The nanobody in this study was modelled against a helical surface of a MazG-like nucleotide pyrophosphohydrolase from Caudoviricetes, where leucines, alanines and other nonpolar residues lie among charged and polar side chains.

Target sequence: MNTNEHLLLDIENTANTLRNYLEEAERNAKRTLEAMSAGKYINTTGFGALGHQLPFDLAVTTERLAGLVKMAQLAGLTEEQIQTAYENGAIGMSARFERDRRAAEEA

Starting nanobody sequence: QVQLVESGGGLVQPRGSLRLSCAASGFTILIYRMSWYRQAPGKEREMVSTISPLLGSTNYSDSVKGRFTISRDNAKNTVYLHMNSLKPEDTAVYYCNAEFGGFSPWGQGTQVTVSS

Backbone model:
């Protein structure tokens, strides 16, 4: 895998990591809303601990993505290439698996 | 959870100008494809303008090219639609949309009315 292909893969993987963190944030919000609707005690200690780490993970992953995109621009990769890698990572595993399967069939 | 709140709509004369705002909360707009859509009475919702995540490349529908400008302010986590040379056919409810990997929250919309 050449340097440009590696960089695009890094962008894709980092976007996928970001998607996973955003999904976790949504699950935490849903759990909180469900507990409030049922009148149940909300254990904020657990949410606080996980919620404390999650904003940090989101910020670090976003900064890594920004750095990778800048490196890709400096390496001469096009906006279309960078955006495609980002979007492939953001849509998750099943769409990436189908892309890889289709590429293997065409080889 | 991303929440989007539009503002800045109102009644305006033809050839007038308006600036719409879409304030986002929850996460940074930098990682989302941000778009403005509009829906006129009796018509389907149509894309007006979009700004790409990260790099911020803009696209416009033919009906608004040269008259409307989309922009974003990452520090304020807000997207704008600057509308100039407004026409009665621009009358619609304008909606803000954010998209990331199939997640596509919408704002509630803001009414723009260009008097005839």
């Amino acid at each position: 895998m050449n340097t440009n292909e590696h960089l695009l893969l890094d962008i894709e993987n980092t976007a996928n990591t970001l998607r996973n963190y955003l999904e976790e944030a949504e699950r935490n919000a849903k759990r909180t809303l469900e507990a409030m609707s049922a009148g149940k005690y909300i254990n904020t200690t657990g949410f606080g601990a996980l919620g404390h780490q999650l904003p940090f993970d989101l910020a670090v992953t976003t900064e890594r993505l920004a750095g990778l995109v800048k490196m890709a621009q400096l390496a001469g990769l096009t906006e279309e290439q960078i955006q495609t890698a980002y979007e492939n990572g953001a849509i998750g595993m099943s769409a990436r698996f189908e892309r890889d399967r289709r590429a293997a069939e065409e080889a | 959870q991303v929440q989007l709140v539009e503002s800045g709509g109102g009644l305006v004369q033809p050839r007038g100008s308006l600036r719409l705002s879409c304030a986002a909360s929850g996460f940074t707009i930098l990682i989302y494809r941000m778009s403005w859509y509009r829906q006129a009475p009796g018509k389907e919702r149509e894309m007006v303008s979009t700004i790409s995540p990260l790099l911020g490349s803009t696209n416009y529908s033919d009906s608004v090219k040269g008259r409307f400008t989309i922009s974003r302010d990452n520090a304020k986590n807000t997207v704008y639609l600057h509308m100039n040379s407004l026409k009665p056919e621009d009358t619609a409810v304008y909606y803000c949309n954010a998209e990331f990997g199939g997640f596509s929250p919408w704002g509630q919309g803001t009414q723009v009315t260009v008097s005839s």

All structures and effects on binding came from computational prediction, not laboratory testing. Residues are numbered sequentially along each chain rather than by an antibody scheme. Each candidate was made by substitution in the current lead, initially the starting nanobody, and compared with it.

## Candidate 1: G101N

G101, in CDR3, had no assignable contacts because the starting nanobody could not be placed reliably on the target. Predicted binding with G101N worsened. The placement remained uncertain, leaving no structural explanation.

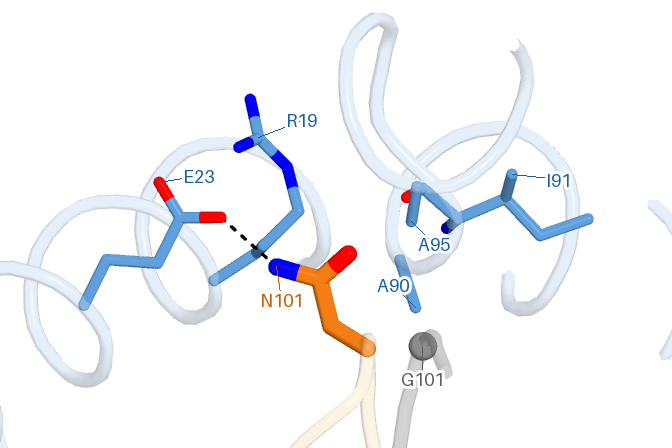
G101N near target R19, E23, A90 and I91, with the old side chain in gray, the new one in orange and target residues in blue. Dashes in these pictures mark polar contacts in a single prediction; the text goes by what most predictions agree on, which may be fewer bonds.

## Candidate 2: E99R

E99, also in CDR3, likewise had no defined partners. Following E99R, the complex was predicted to be more stable, and this candidate became the current lead. The nanobody now adopted a defined pose, although R99 made no persistent target contact. The charge reversal may have suited the glutamate-rich target or reshaped the loop.

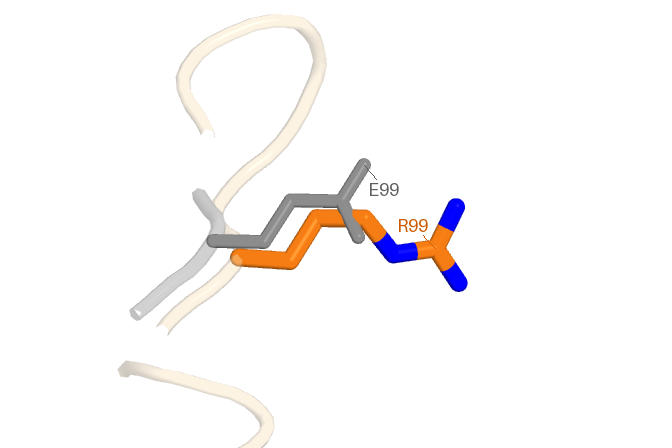
E99R, with no target residue close enough to be drawn.

## Candidate 3: P53I+G101R

P53 in CDR2 rested against target Q83 and Y86, its backbone hydrogen-bonded to Q83, while G101 grazed target E87, A90 and I91. The prediction marked P53I+G101R as probably a much worse binder. No reliable pose remained. Either substitution could have disturbed its loop's shape, and their effects could not be separated.

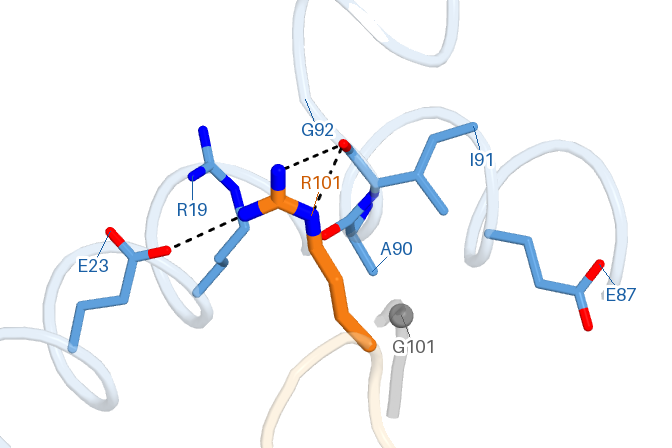
G101R near target R19, E23, E87, A90 and I91.

## Candidate 4: L54D+L55Y

In CDR2, L54 lay against target L65 and Y86, and L55 against target V69, Q73, E79 and I82. Modelled binding with L54D+L55Y worsened sharply, and the pose became uncertain. Placing a charge on a nonpolar patch was a plausible cause, but the bulkier tyrosine could also have contributed.

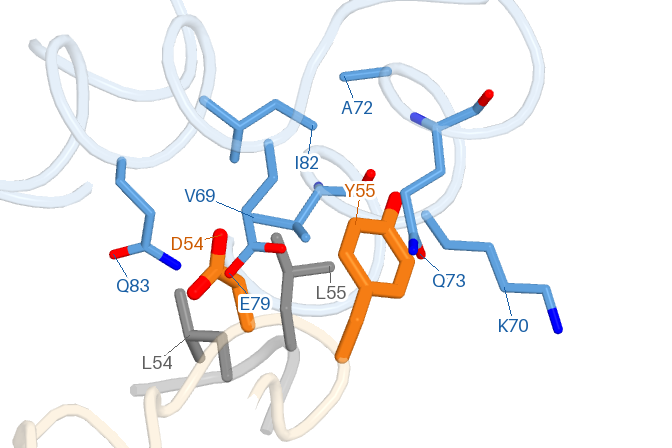
L54D+L55Y, overlaid on the earlier design's pose, near target V69, Q73, E79 and I82.

## Candidate 5: F100Y

F100 in CDR3 nestled among target L18, R19, L22, Y86 and A90. Following F100Y, the computed complex was far less stable and had no dependable arrangement. Tyrosine adds only a hydroxyl, which suggested that this largely nonpolar site lacked room or a hydrogen-bonding partner for it.

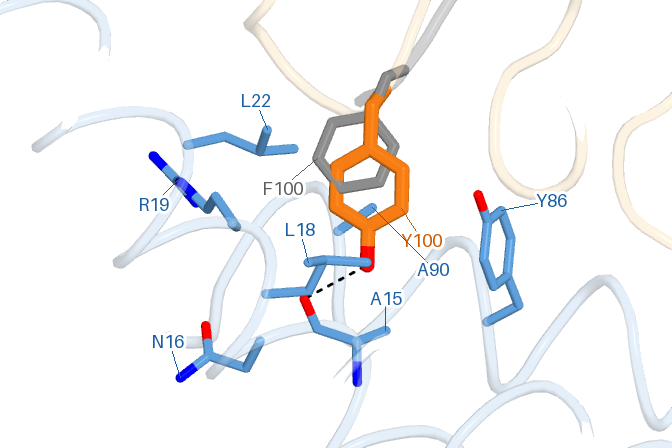
F100Y near target L18, R19, L22, Y86 and A90.

## Candidate 6: F27L+P53R

F27 in CDR1 contacted target L22, and P53 met target Q83 and Y86. F27L+P53R was predicted to be a much poorer binder. It could not be positioned with confidence. Loss of the aromatic ring, loss of the rigid proline, or both may have been responsible.

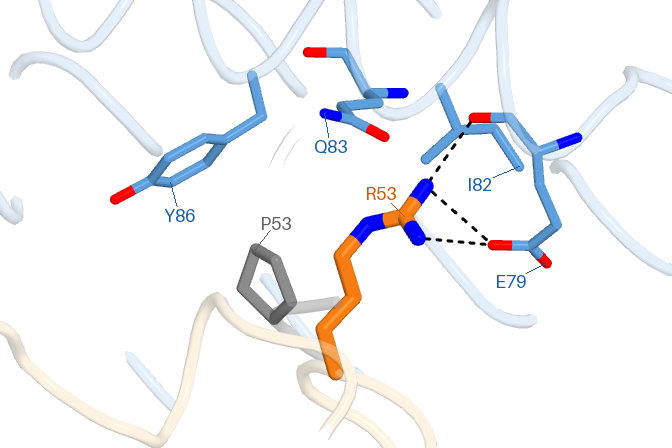
P53R near target E79, I82, Q83 and Y86.

## Candidate 7: L30Y

L30 in CDR1 made only marginal contact with target T62. Predicted binding with L30Y improved greatly, making this the current lead. Y30 packed against target T62 and A66, and binder L54 gained contact with target V69. The longer aromatic side chain probably covered helix surface that leucine could scarcely reach.

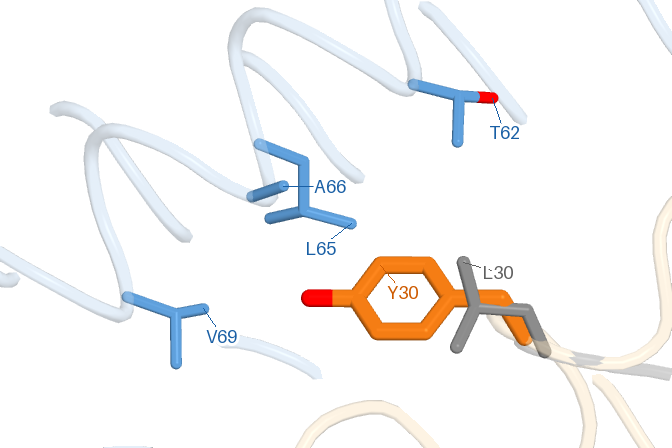
L30Y near target T62, L65, A66 and V69.

## Candidate 8: L55Y+G101Y

L55 lay against target V69, Q73 and E79, while G101 brushed target A90 and I91. Following L55Y+G101Y, the modelled complex was much less stable, with no well-defined pose. Both large rings may have crowded the interface. L55Y was never tested alone, so its share of the loss remained unknown.

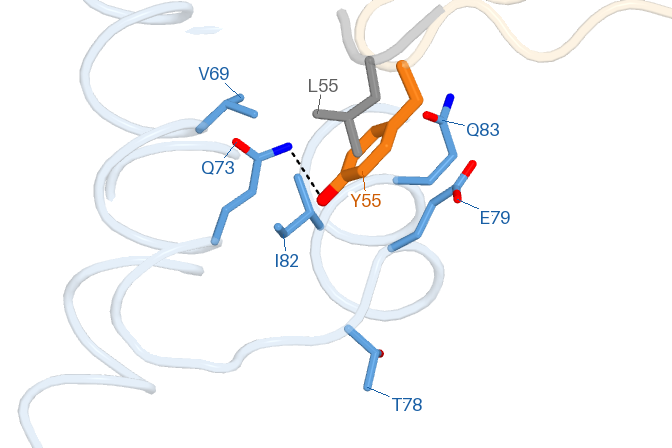
L55Y near target V69, Q73, E79 and I82.

## Candidate 9: L54I

L54 occupied the patch formed by target L65, V69 and Y86. The calculation indicated that L54I was probably a worse binder. I54 kept the same partners, and binder L55 gained target I82, so the contacts did not explain the decline. Isoleucine branches closer to the backbone and may have fitted less comfortably.

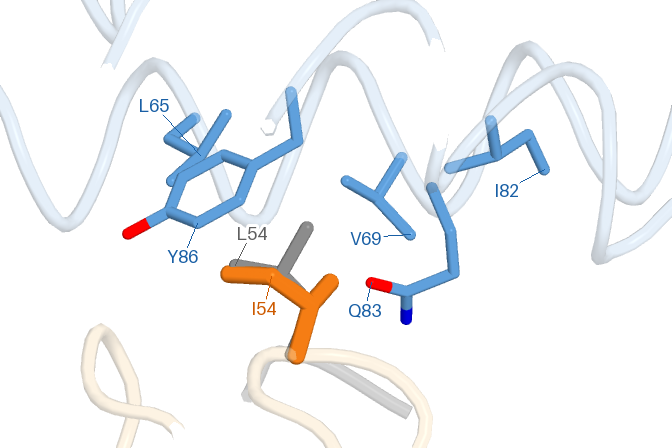
L54I near target L65, V69, I82 and Y86.

## Candidate 10: P53T

P53 leaned on target Y86 and hydrogen-bonded through its backbone to target Q83. Computed binding with P53T worsened markedly, and the nanobody lost its defined placement. This single substitution suggested that the proline ring held CDR2 in a suitable shape, consistent with both earlier candidates that replaced it.

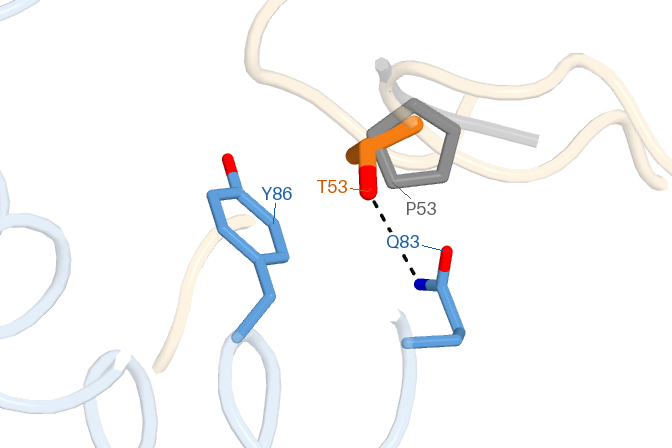
P53T beside target Q83 and Y86.

## Candidate 11: G102S+F103R

Neither G102 nor F103, both in CDR3, touched the target consistently. Following G102S+F103R, the predicted complex was more stable, and the pair was carried into the current lead. R103 formed a salt bridge with target E26, S102 had no lasting contact, and binder F27 gained target L18. The charge pairing was a likely contributor, although neither substitution was tested separately.

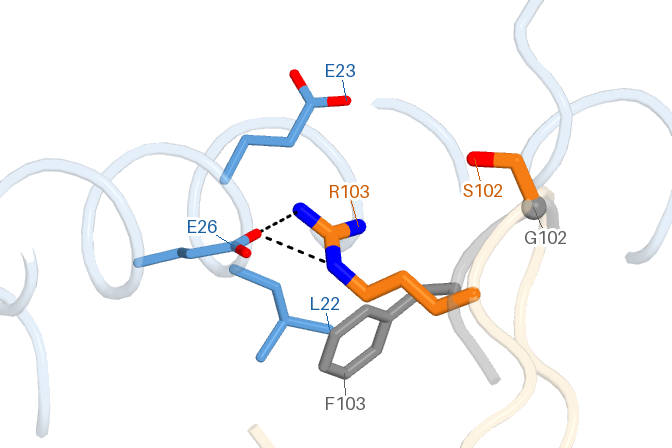
G102S+F103R near target L22, E23 and E26.

## Candidate 12: G101N

In the current lead, G101 lightly touched target A90 and I91. G101N was predicted to be a weaker binder. N101 hydrogen-bonded to the backbone of target A90 and binder R103 reached target L22, but binder F27 lost target L18, L22 and L58. The new bond apparently did not repay the lost packing. Glycine may have allowed a loop shape that larger residues disfavored.

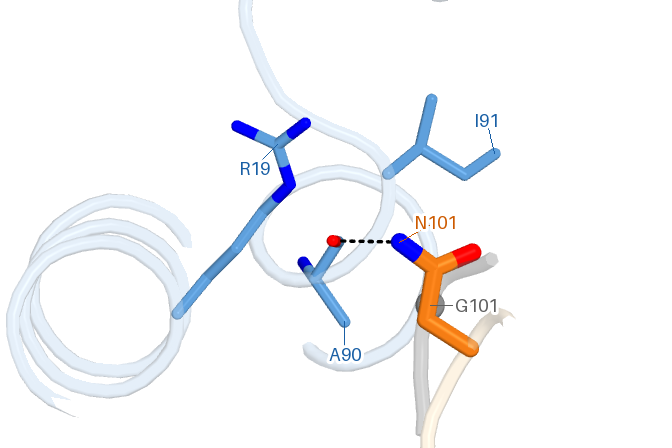
G101N near target R19, A90 and I91.

## Candidate 13: L54Q

L54 again sat against target L65, V69 and Y86. Predicted binding with L54Q worsened severely, and no trustworthy pose was found. A polar amide probably suited this hydrophobic patch poorly, as the aspartate in candidate 4 may have done.

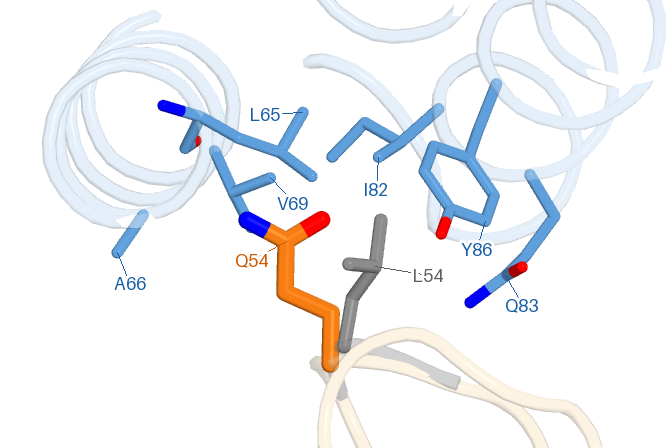
L54Q, overlaid on the earlier design's pose, near target L65, V69, I82 and Y86.

## Candidate 14: S52I

S52 in CDR2 only skimmed target E79 and Q83. Following S52I, the modelled complex was less stable. I52 packed against both residues, while binder F27 lost target L18. A bulky hydrocarbon probably gained little beside these polar side chains and may have shifted the nanobody.

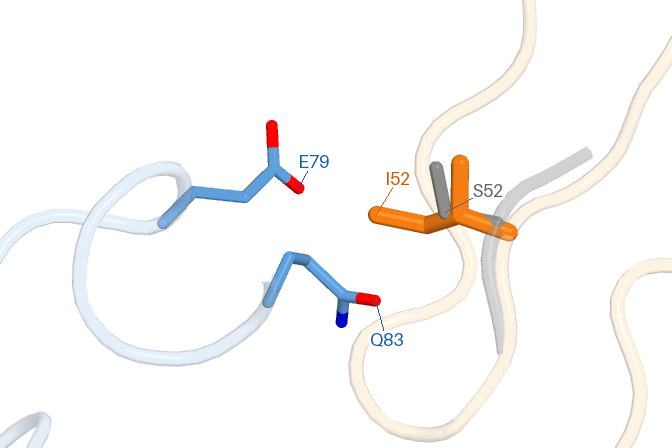
S52I beside target E79 and Q83.

## Candidate 15: L54I

This substitution, now in a lead carrying G102S+F103R, replaced the leucine contacting target L65, V69 and Y86. The prediction rated L54I as probably a far worse binder. I54 retained target L65 and Y86 but lost V69. Binder L55 gained target I82, and binder F27 lost target L18. Together with candidate 9, this implied that leucine's shape mattered as well as its hydrophobicity.

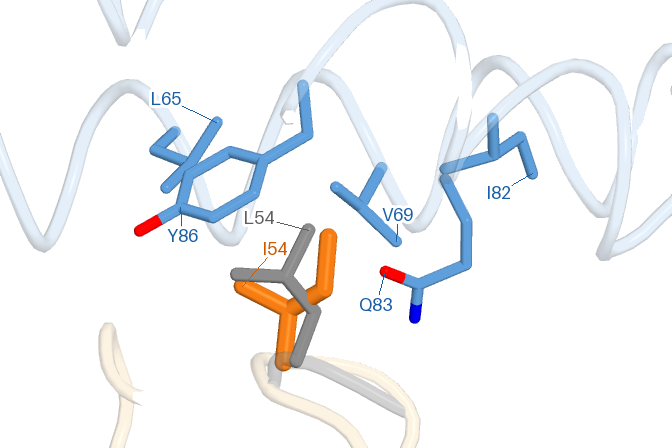
L54I near target L65, V69, I82 and Y86.

## Candidate 16: I31Y

I31 in CDR1 packed against target L18 and hydrogen-bonded through its backbone to target Y86. Computed binding with I31Y worsened substantially. Y31 kept both interactions and added target T62 and L65, but binder F27 lost target L18, L22 and L58. The larger ring probably dislodged F27, exchanging well-fitted packing for a poorer arrangement.

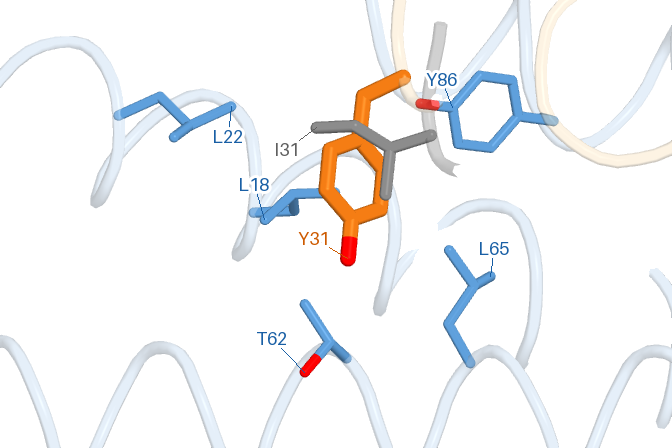
I31Y near target L18, L22, T62, L65 and Y86.

## Final design and target preferences

Candidate 11, carrying L30Y+E99R+G102S+F103R, was the best design overall. It had a confidently modelled interface and was predicted to bind far better than the starting nanobody.

Final nanobody sequence: QVQLVESGGGLVQPRGSLRLSCAASGFTIYIYRMSWYRQAPGKEREMVSTISPLLGSTNYSDSVKGRFTISRDNAKNTVYLHMNSLKPEDTAVYYCNARFGSRSPWGQGTQVTVSS

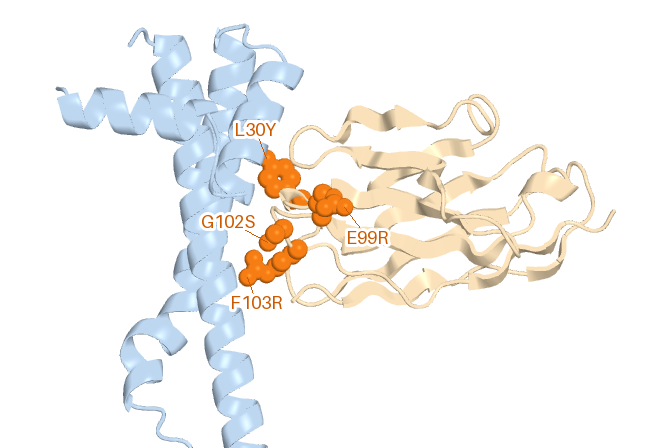
The final complex, with the target in pale blue, the nanobody in pale orange and side chains that differ from the start as orange spheres.

The predictions favored a closely fitted hydrophobic center. Binder F27, I31 and F100 converged on target L18, with both phenylalanines reaching target L22 and F100 extending to Y86 and A90. In CDR2, the preference was for proline at 53 beside target Q83 and Y86, and leucine at 54 against target L65, V69 and Y86, with L55 retained alongside. Position 30 benefited from a tyrosine, which in the final model rested on target A66.

Around this center, the models paired target glutamates with basic or polar binder residues: E26 with R103, E87 with R33, and E79 with S57. The last two pairings were never varied. Arginine was also favored over glutamate at binder position 99, without direct contact.

The predictions argued against replacing binder P53, putting isoleucine or a polar residue at 54, adding a hydroxyl to F100, or enlarging I31, S52 or G101. New contacts did not compensate when they came at the expense of F27's packing against the target.